User: The target is the ribonuclease P protein component from Phytoplasma: MKKKFIIKKDIDISNILKLKKSIGNPFFVLYYSKNKNQTHFKFALSIGKKYGKAYERNLIKRRLRMIIHEFHILIDFKISFVLVIKPKAKNLTFQQIKEDFFILLKKSNLII

The starting nanobody, numbered sequentially along its chain, is: EVQLVESGGGLVQAGGSLRLSCVASGITIDRRYMAWYRQPPGNERDWVATIYRGKTASADSVKGRFTVSRDNAKNTLYLQMNSLEPEDTATYYCWDLKSNIWGQGTLVTVSS

Modelled complex:
């Protein structure tokens, strides 16, 4: 399940970021685009070293993949998105991350 | 007023099966995004399974063992739990996304 939903090519990630269709808050920025030809949504997680140590970056990524899996049937299949993870997100609990991500999905109209 | 009332919890031996019910009032559950969550003793509430229109999804820990379904005529959401393990011991909650209403929960205890 997880691997087919992941944007693999750096050029595809860059193209989404260049569109500047985004919504953000102190913890995350959600960039997105639509592709009429895809059969399932795709995503990438972007995180800088300023966030923290490698194990900390891997932990937040794992938590977000679990959350995206929970909400996956809500997400419009034509959507590709990049979620940029800001340093302040390190202070959030798992439940707070889930709630904040859901709010971003609602505000971005990515929910079907 | 929207209400969700869970029932069907109880004590069951490992390897056994149990069906939880969530009766809704104040809404019609047809086609709605609804979910089951569980809260193990001393832990946070975890996602279990979701139904939206004709699609379902479940957490990896219960995949193949738990099935969410609904009966629109009875306005009831179900969770069929098979091959129960002691780790499934929790209070199970029904949730409706649109109203953001939770039920009061039903306790499931799985003994070894």
């Amino acid at each position: 399940m997880k691997k087919k939903f992941i944007i693999k090519k750096d050029i595809d990630i860059s193209n989404i970021l260049k569109l500047k269709k985004s919504i953000g808050n102190p913890f995350f920025v959600l960039y997105y685009s639509k592709n009429k030809n895809q059969t399932h949504f795709k995503f990438a997680l972007s995180i800088g070293k300023k966030y923290g140590k490698a194990y900390e970056r891997n932990l937040i990524k794992r938590r977000l993949r679990m959350i995206i899996h929970e909400f996956h049937i809500l997400i419009d299949f034509k959507i590709s998105f990049v979620l940029v993870i800001k340093p302040k997100a390190k202070n959030l609990t798992f439940q707070q991350i889930k709630e904040d991500f859901f709010i971003l999905l609602k505000k971005s109209n990515l929910i079907i | 007023e929207v209400q969700l009332v869970e029932s069907g919890g109880g004590l069951v031996q490992a390897g056994g099966s149990l069906r939880l019910s969530c009766v809704a009032s104040g809404i019609t559950i047809d086609r709605r995004y609804m979910a089951w969550y569980r809260q193990p003793p001393g832990n946070e509430r975890d996602w279990v399974a979701t139904i939206y229109r004709g699609k379902t999804a479940s957490a990896d820990s219960v995949k193949g063992r738990f099935t969410v379904s609904r009966d629109n005529a009875k306005n009831t959401l179900y969770l069929q739990m098979n091959s129960l393990e002691p780790e499934d011991t929790a209070t199970y909650y029904c949730w409706d996304l649109k109203s953001n209403i939770w039920g009061q929960g039903t306790l499931v205890t799985v003994s070894s």

Advisor: All structures and outcomes here are computed rather than measured, with each effect drawn from a comparison of predicted interfaces.

User: What does Y33F do in the binder's CDR1?

Advisor: Tyr33 has no dependable contacts, since the starting design cannot be placed reliably on the target. With Y33F the modelled interaction gets stronger, and this candidate becomes the parent, the design that further substitutions build on. Phe33 rests against target Ile73 and Leu74. Removing the hydroxyl probably suits the ring to these nonpolar side chains, which offer it no hydrogen bond.

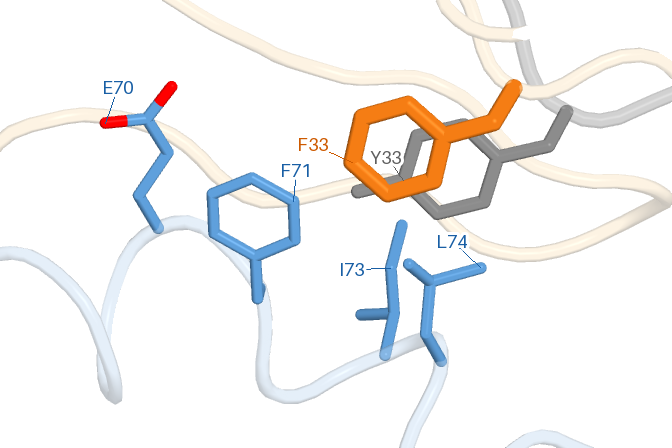
Y33F near target Ile73 and Leu74, with the old side chain gray, the new one orange and target residues blue. Only one of the repeated predictions is pictured each time, with dashes for its possible hydrogen bonds; the text counts only contacts that most of the models share.

User: What about F33L at the same position?

Advisor: This replaces the ring lying on target Ile73 and Leu74 with a smaller, branched side chain. The candidate ranks lower, so Phe33 stays. No reliable binding arrangement emerges, which suggests that being hydrophobic is not enough here and that the ring's size or flatness matters.

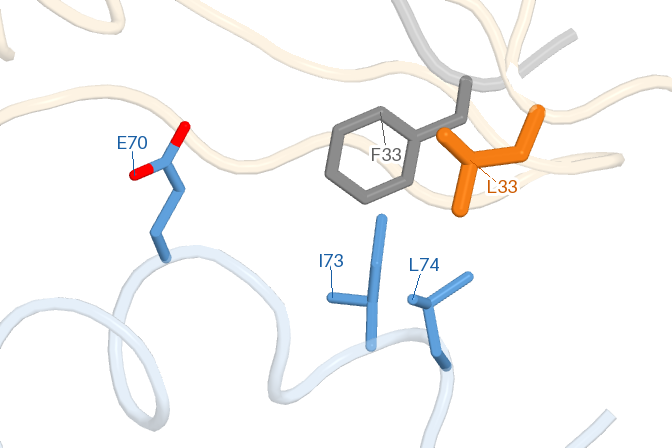
F33L beside target Glu70, Ile73 and Leu74.

User: How does Y52M fare in CDR2?

Advisor: Binder Tyr52 touches target Ile73, Leu74 and Ile112, and hydrogen-bonds to the Ile112 backbone. Predicted affinity falls sharply, and the parent is kept. The candidate's placement is uncertain, plausibly because flexible methionine supplies neither the broad ring nor the hydroxyl of tyrosine.

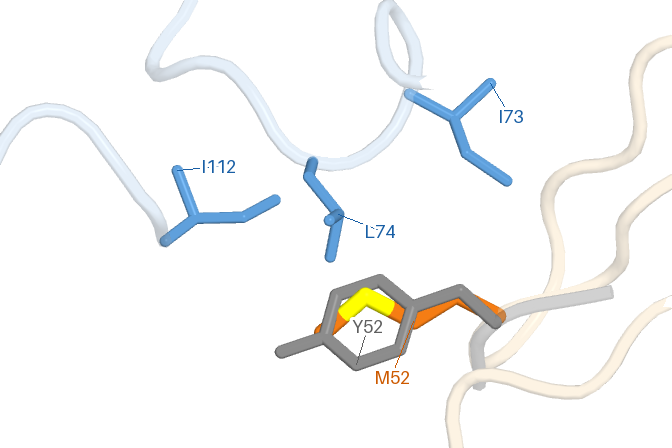
Y52M with target Ile73, Leu74 and Ile112.

User: And F33W?

Advisor: It enlarges the binder ring that meets target Ile73 and Leu74. The substitution is computed to be strongly unfavorable and is dropped. There are no trustworthy new contacts to inspect, but tryptophan may be too bulky for a site that accommodates phenylalanine.

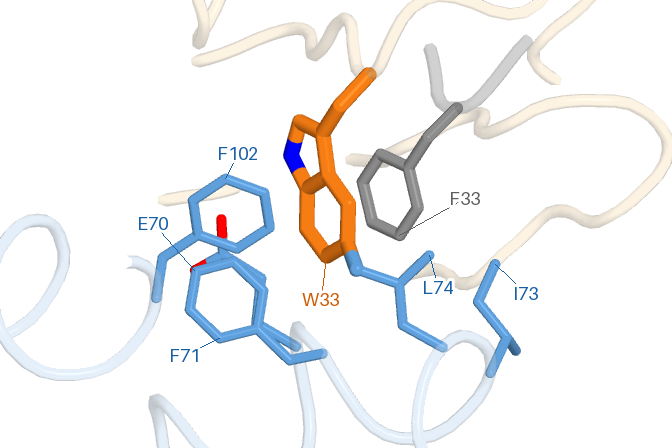
F33W among target Phe71, Ile73, Leu74 and Phe102.

User: What happens with A57Q in CDR2?

Advisor: Binder Ala57 only grazes target His72 and Ile73. The modelled interaction gets weaker, so alanine remains. The candidate has no well-defined position on the target, perhaps because this spot leaves little room for a longer, polar side chain.

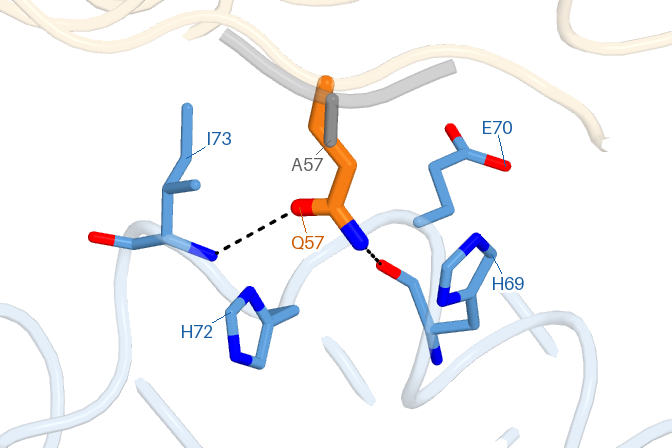
A57Q near target His69, His72 and Ile73.

User: What comes of F33Y+T50R+A57R+L97S?

Advisor: In the parent, Phe33 contacts target Ile73 and Leu74, Thr50 meets Ile73, Ala57 brushes His72 and Ile73, and Leu97 in CDR3 leans on target Phe102. This candidate ranks far lower and is set aside. It cannot be placed with confidence. Adding polar and charged groups against a largely nonpolar surface is a likely cause, though no single substitution can be blamed.

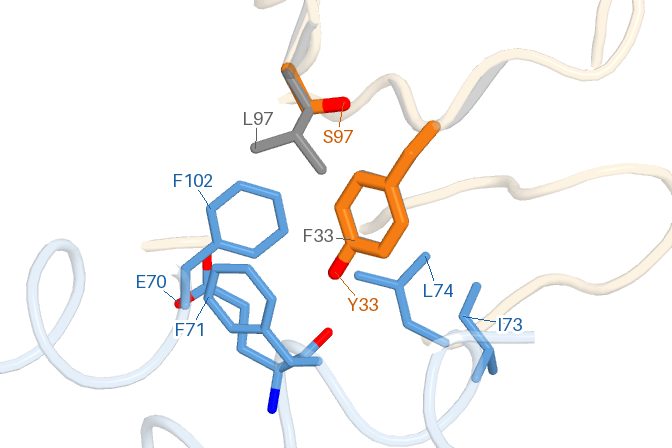
F33Y and L97S laid onto the parent's pose, with target Ile73, Leu74 and Phe102.

User: What does L97K do alone?

Advisor: It puts a charged side chain where binder Leu97 touches target Phe102. Predicted affinity falls steeply, and Leu97 stays. The binding arrangement becomes uncertain. Lysine probably makes a poor replacement because its charged tip is costly to pull out of water into a hydrophobic contact.

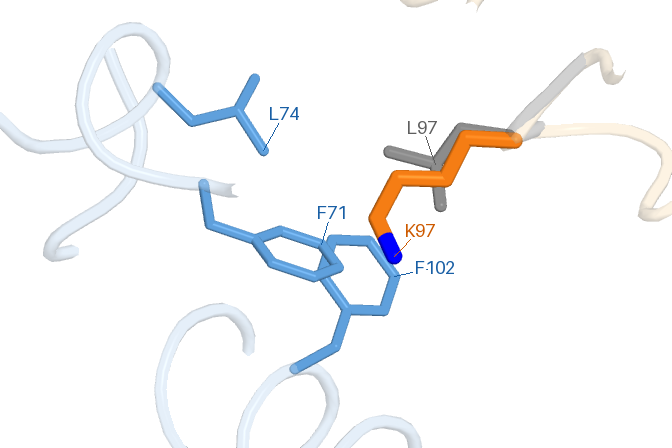
L97K laid onto the parent's pose, near target Phe71, Leu74 and Phe102.

User: How about K55R+A57G+S58W, all in CDR2?

Advisor: Binder Lys55 lies against target Ile73, Ala57 skims His72 and Ile73, and the Ser58 backbone hydrogen-bonds to target His69. The combination is computed to be favorable and becomes the parent. Arg55 keeps the Ile73 contact, adds a hydrogen bond to that residue's backbone and reaches target Ile112. Gly57 still skims the same pair, while Trp58 only brushes His69. Arginine's added contacts offer a plausible explanation, but the three effects are not separated.

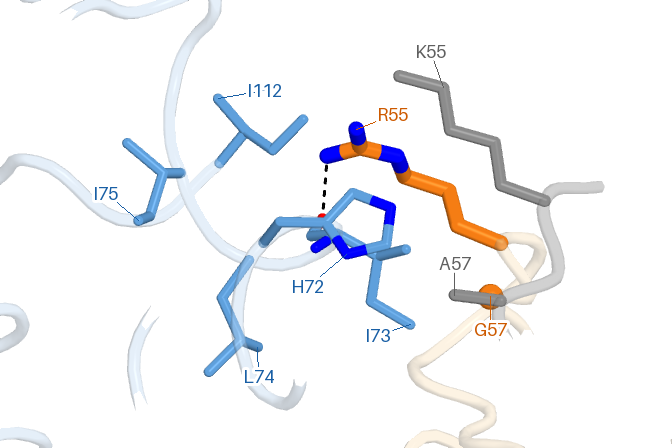
K55R and A57G beside target His72, Ile73 and Ile112.

User: What is the result of F33Q+T50V+Y52A+L97M?

Advisor: In this parent, Phe33 meets target Phe71 and Leu74, and Thr50 lightly touches Glu70 and Ile73. Binder Tyr52 covers target Ile73, Leu74 and Ile111, while Leu97 contacts Phe71 and Phe102. The modelled interaction gets much weaker, so none of these is kept. No dependable complex is predicted, most likely because two rings that cover the hydrophobic patch disappear together.

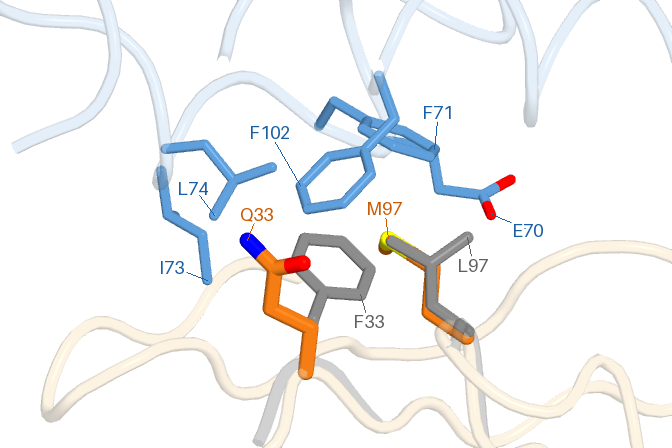
F33Q and L97M laid onto the parent's pose, with target Phe71, Leu74 and Phe102.

User: And K98F in the binder's CDR3?

Advisor: Binder Lys98 has no consistent contact with the target. The candidate ranks lower, leaving the parent unchanged. Phe98 makes only a glancing contact with target Lys106, and the contacts do not explain the decline.

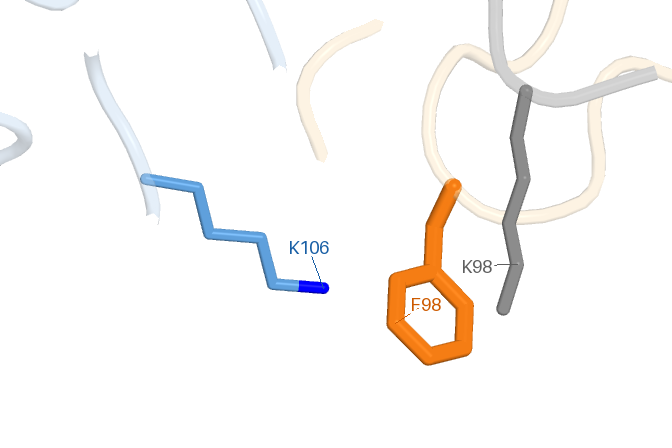
K98F next to target Lys106.

User: What does R55S do?

Advisor: Binder Arg55 hydrogen-bonds to the backbone of target Ile73 and lies along Ile73 and Ile112. Predicted affinity falls, and arginine is retained. The candidate lacks a reliable placement. Serine is probably too short to provide either the reach or the nonpolar surface of arginine.

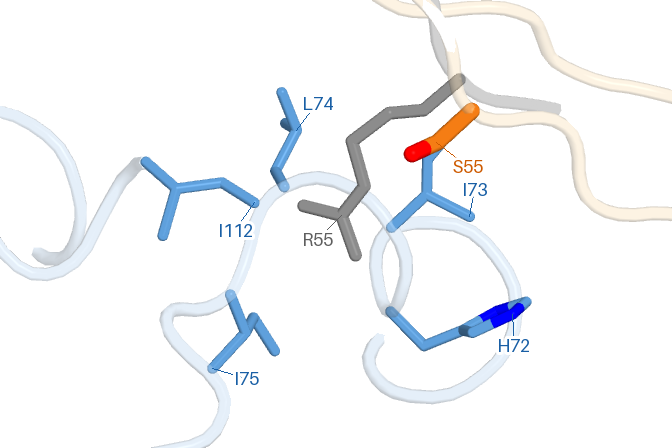
R55S with target Ile73, Ile75 and Ile112.

User: How does Y52L compare with the parent?

Advisor: Binder Tyr52 sits on target Ile73, Leu74 and Ile111. Leucine is computed to be unfavorable, so tyrosine stays. Leu52 still touches Ile73 and Leu74 and meets Ile112 instead of Ile111, while binder Arg55 loses its Ile112 contact. Leucine seems to preserve part of the hydrophobic fit but to match the site less well than the ring.

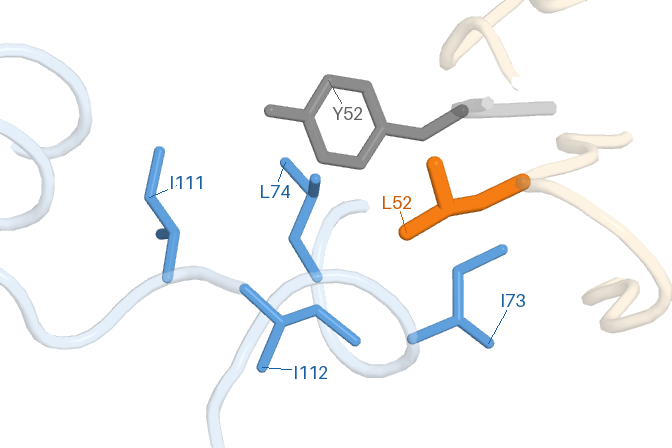
Y52L among target Ile73, Leu74, Ile111 and Ile112.

User: What about L97P?

Advisor: Binder Leu97 rests on target Phe71 and Phe102. Predicted affinity rises, making this the new parent. Pro97 itself touches only Phe102, but contacts appear elsewhere: binder Phe33 reaches Phe102, framework Tyr37 meets target Glu70, and binder Thr50 hydrogen-bonds to the Glu70 backbone. Proline restricts the backbone, so it may shape CDR3 in a way that lets neighboring residues settle closer.

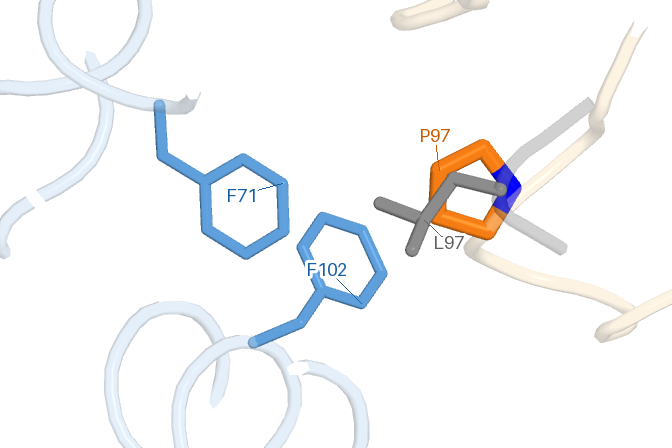
L97P beside target Phe71 and Phe102.

User: What happens with T28I+R53K+P97Y?

Advisor: Binder Thr28 in CDR1 makes no lasting contact, Arg53 in CDR2 hydrogen-bonds to the backbone of target Ile112, and Pro97 touches target Phe102. The candidate ranks far lower and is discarded. Ile28 stays out of contact, Lys53 merely grazes Ile112, and Tyr97 meets Phe102. The contacts that arrived with proline vanish, and binder Lys63 comes near the like charge of target Lys2. These changes may account for the drop, without singling out one substitution.

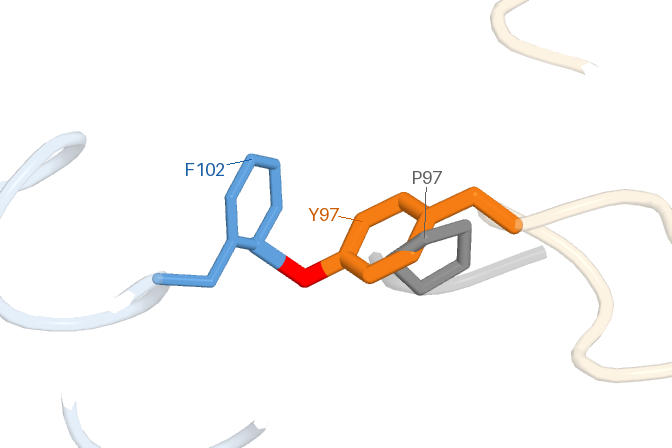
P97Y next to target Phe102.

User: And F33S+Y52K+R55Y?

Advisor: Binder Phe33 now contacts target Phe71, Ile73, Leu74 and Phe102. Tyr52 covers target Ile73, Leu74 and Ile111 and bonds to the Ile112 backbone, while Arg55 touches Ile73 and Ile112 and bonds to the Ile73 backbone. The modelled interaction becomes far weaker, and the parent stands.

The binder shifts, with Ser33 just brushing Leu74 and Ile112, Lys52 on Ile73 and Ile112, and Tyr55 on Ile73. Both backbone hydrogen bonds go, as do the links from binder Tyr37, Trp47 and Thr50 to target Lys98, His69 and Glu70, respectively. New nonpolar contacts from binder Thr50 and Trp95 apparently cannot make up for the disrupted aromatic core.

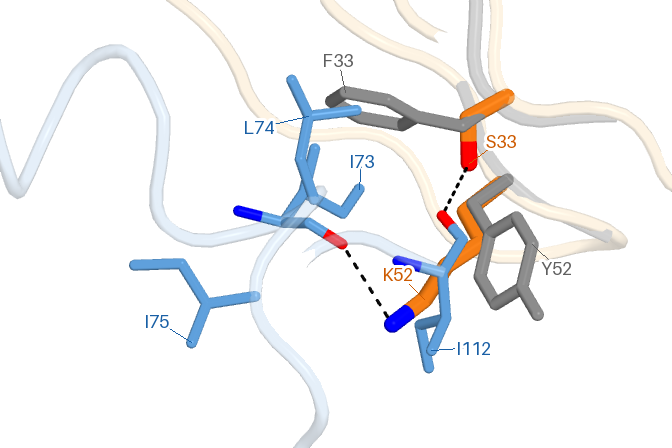
Y52K and F33S near target Ile73, Leu74 and Ile112, with the parent laid onto the new pose.

User: How does F33Y+P97L+K98F fare?

Advisor: Binder Phe33 occupies that same hydrophobic patch, Pro97 meets target Phe102, and binder Lys98 lightly touches Phe102 and Lys106. The set is computed to be highly unfavorable and is not carried forward. Its placement is unreliable. It reverses both Y33F and L97P, each favorable alone, which probably explains much of the loss.

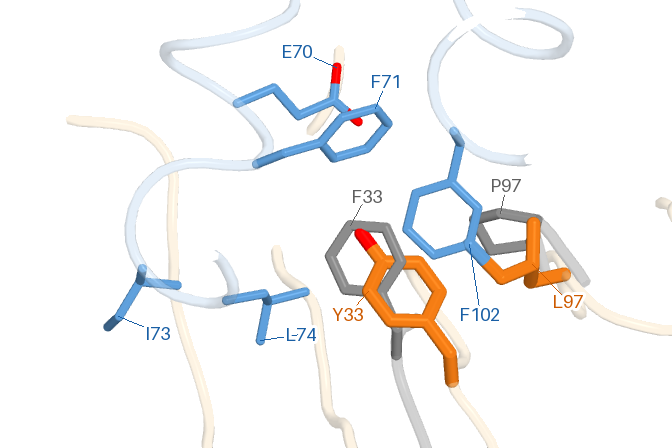
F33Y and P97L with target Phe71, Ile73, Leu74 and Phe102.

User: What comes of R31K+R55K+W58S+K98Q?

Advisor: Binder Arg31 has no steady partner, and Arg55 holds its contacts with target Ile73 and Ile112. Trp58 grazes target His69, as binder Lys98 does Phe102 and Lys106. Predicted affinity is essentially unchanged, so the parent remains. Lys31 is also unengaged, Lys55 retains only nonpolar contact with Ile73, Ser58 grazes His69, and Gln98 rests on Phe102. Binder Tyr37 no longer lies against target Glu70. Either gains offset losses, or these positions tolerate such changes.

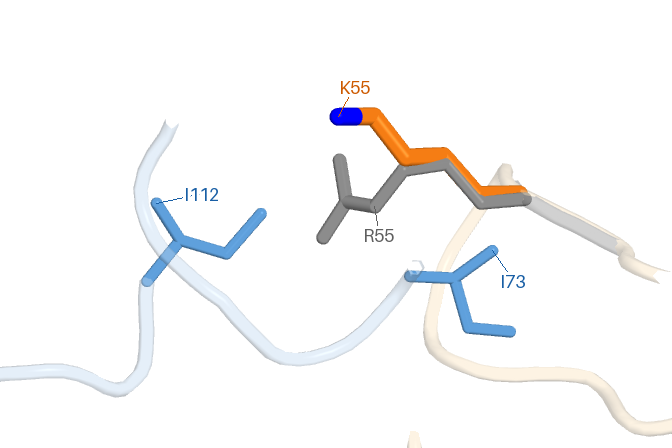
R55K beside target Ile73 and Ile112.

User: What does R53K+P97Y+K98F+S99K do?

Advisor: Binder Arg53 bonds to the backbone of target Ile112, Pro97 touches Phe102, binder Lys98 skims Phe102 and Lys106, and Ser99 has no regular contact. This candidate ranks higher and becomes the parent. Lys53 keeps the backbone bond, and Lys99 stays unengaged. Tyr97 hydrogen-bonds to target Glu70 and lies against Phe71 and Phe102, while Phe98 rests on Phe102 and Lys106. Binder Tyr37 and Trp95 lose their packing against Glu70 and Phe71, respectively, and binder Asn100 loses a hydrogen bond to target Glu99.

The adjacent rings may work together around Phe102. R53K, P97Y and K98F all appear in lower-ranking candidates too, so their value seems to depend on their surroundings.

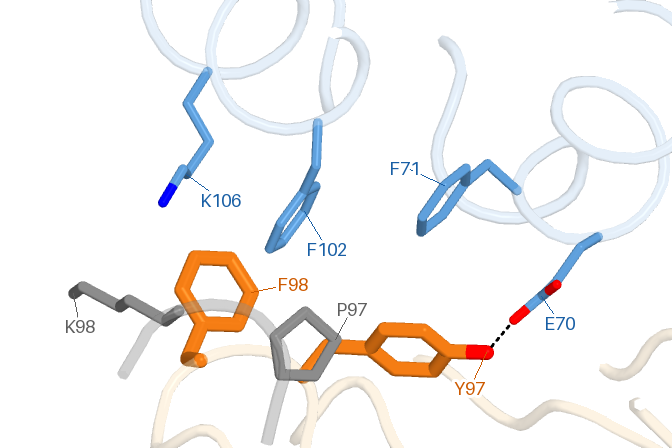
P97Y and K98F among target Glu70, Phe71, Phe102 and Lys106.

User: Which design ranks highest overall?

Advisor: It is this latest candidate: EVQLVESGGGLVQAGGSLRLSCVASGITIDRRFMAWYRQPPGNERDWVATIYKGRTGWADSVKGRFTVSRDNAKNTLYLQMNSLEPEDTATYYCWDYFKNIWGQGTLVTVSS

It carries Y33F+R53K+K55R+A57G+S58W+L97Y+K98F+S99K, ranks far higher than the start and has a confidently predicted interface.

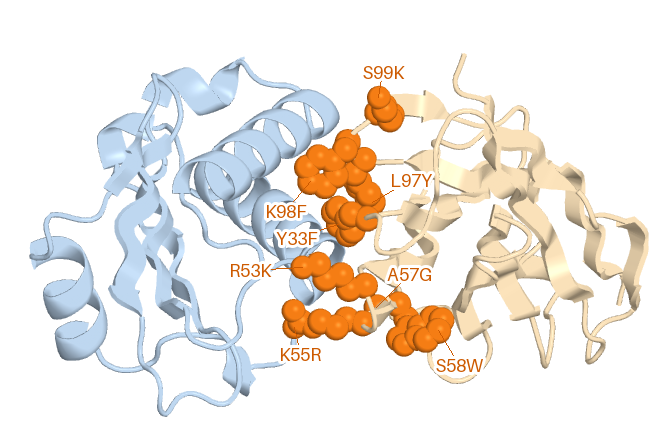
The final complex, with the target pale blue, the binder pale orange and side chains that differ from the start as orange spheres.

User: What does this target want from a binder?

Advisor: The predictions favor aromatic cover for the hydrophobic surface formed by target Phe71, Ile73, Leu74 and Phe102. Binder position 33 does best with phenylalanine, ahead of tyrosine, leucine and tryptophan. Position 52 favors tyrosine, which combines nonpolar contact with a hydrogen bond to the backbone of target Ile112. Long, basic side chains at binder positions 53 and 55 can reach the target backbone, and position 57 appears to prefer a small residue.

In CDR3, the predictions favor proline at 97, or Tyr97 with Phe98 in the combination that includes Lys53 and Lys99. The binder's framework also takes part, with Tyr37 hydrogen-bonding to target Glu70 and Lys98, and Trp47 resting on His69 and Glu70, though neither is varied here.

The predictions argue against removing the rings at binder positions 33 and 52, shortening 55 to serine, enlarging 57 or putting lysine at 97. They also caution against assuming that an aromatic residue at 97 or 98 helps on its own.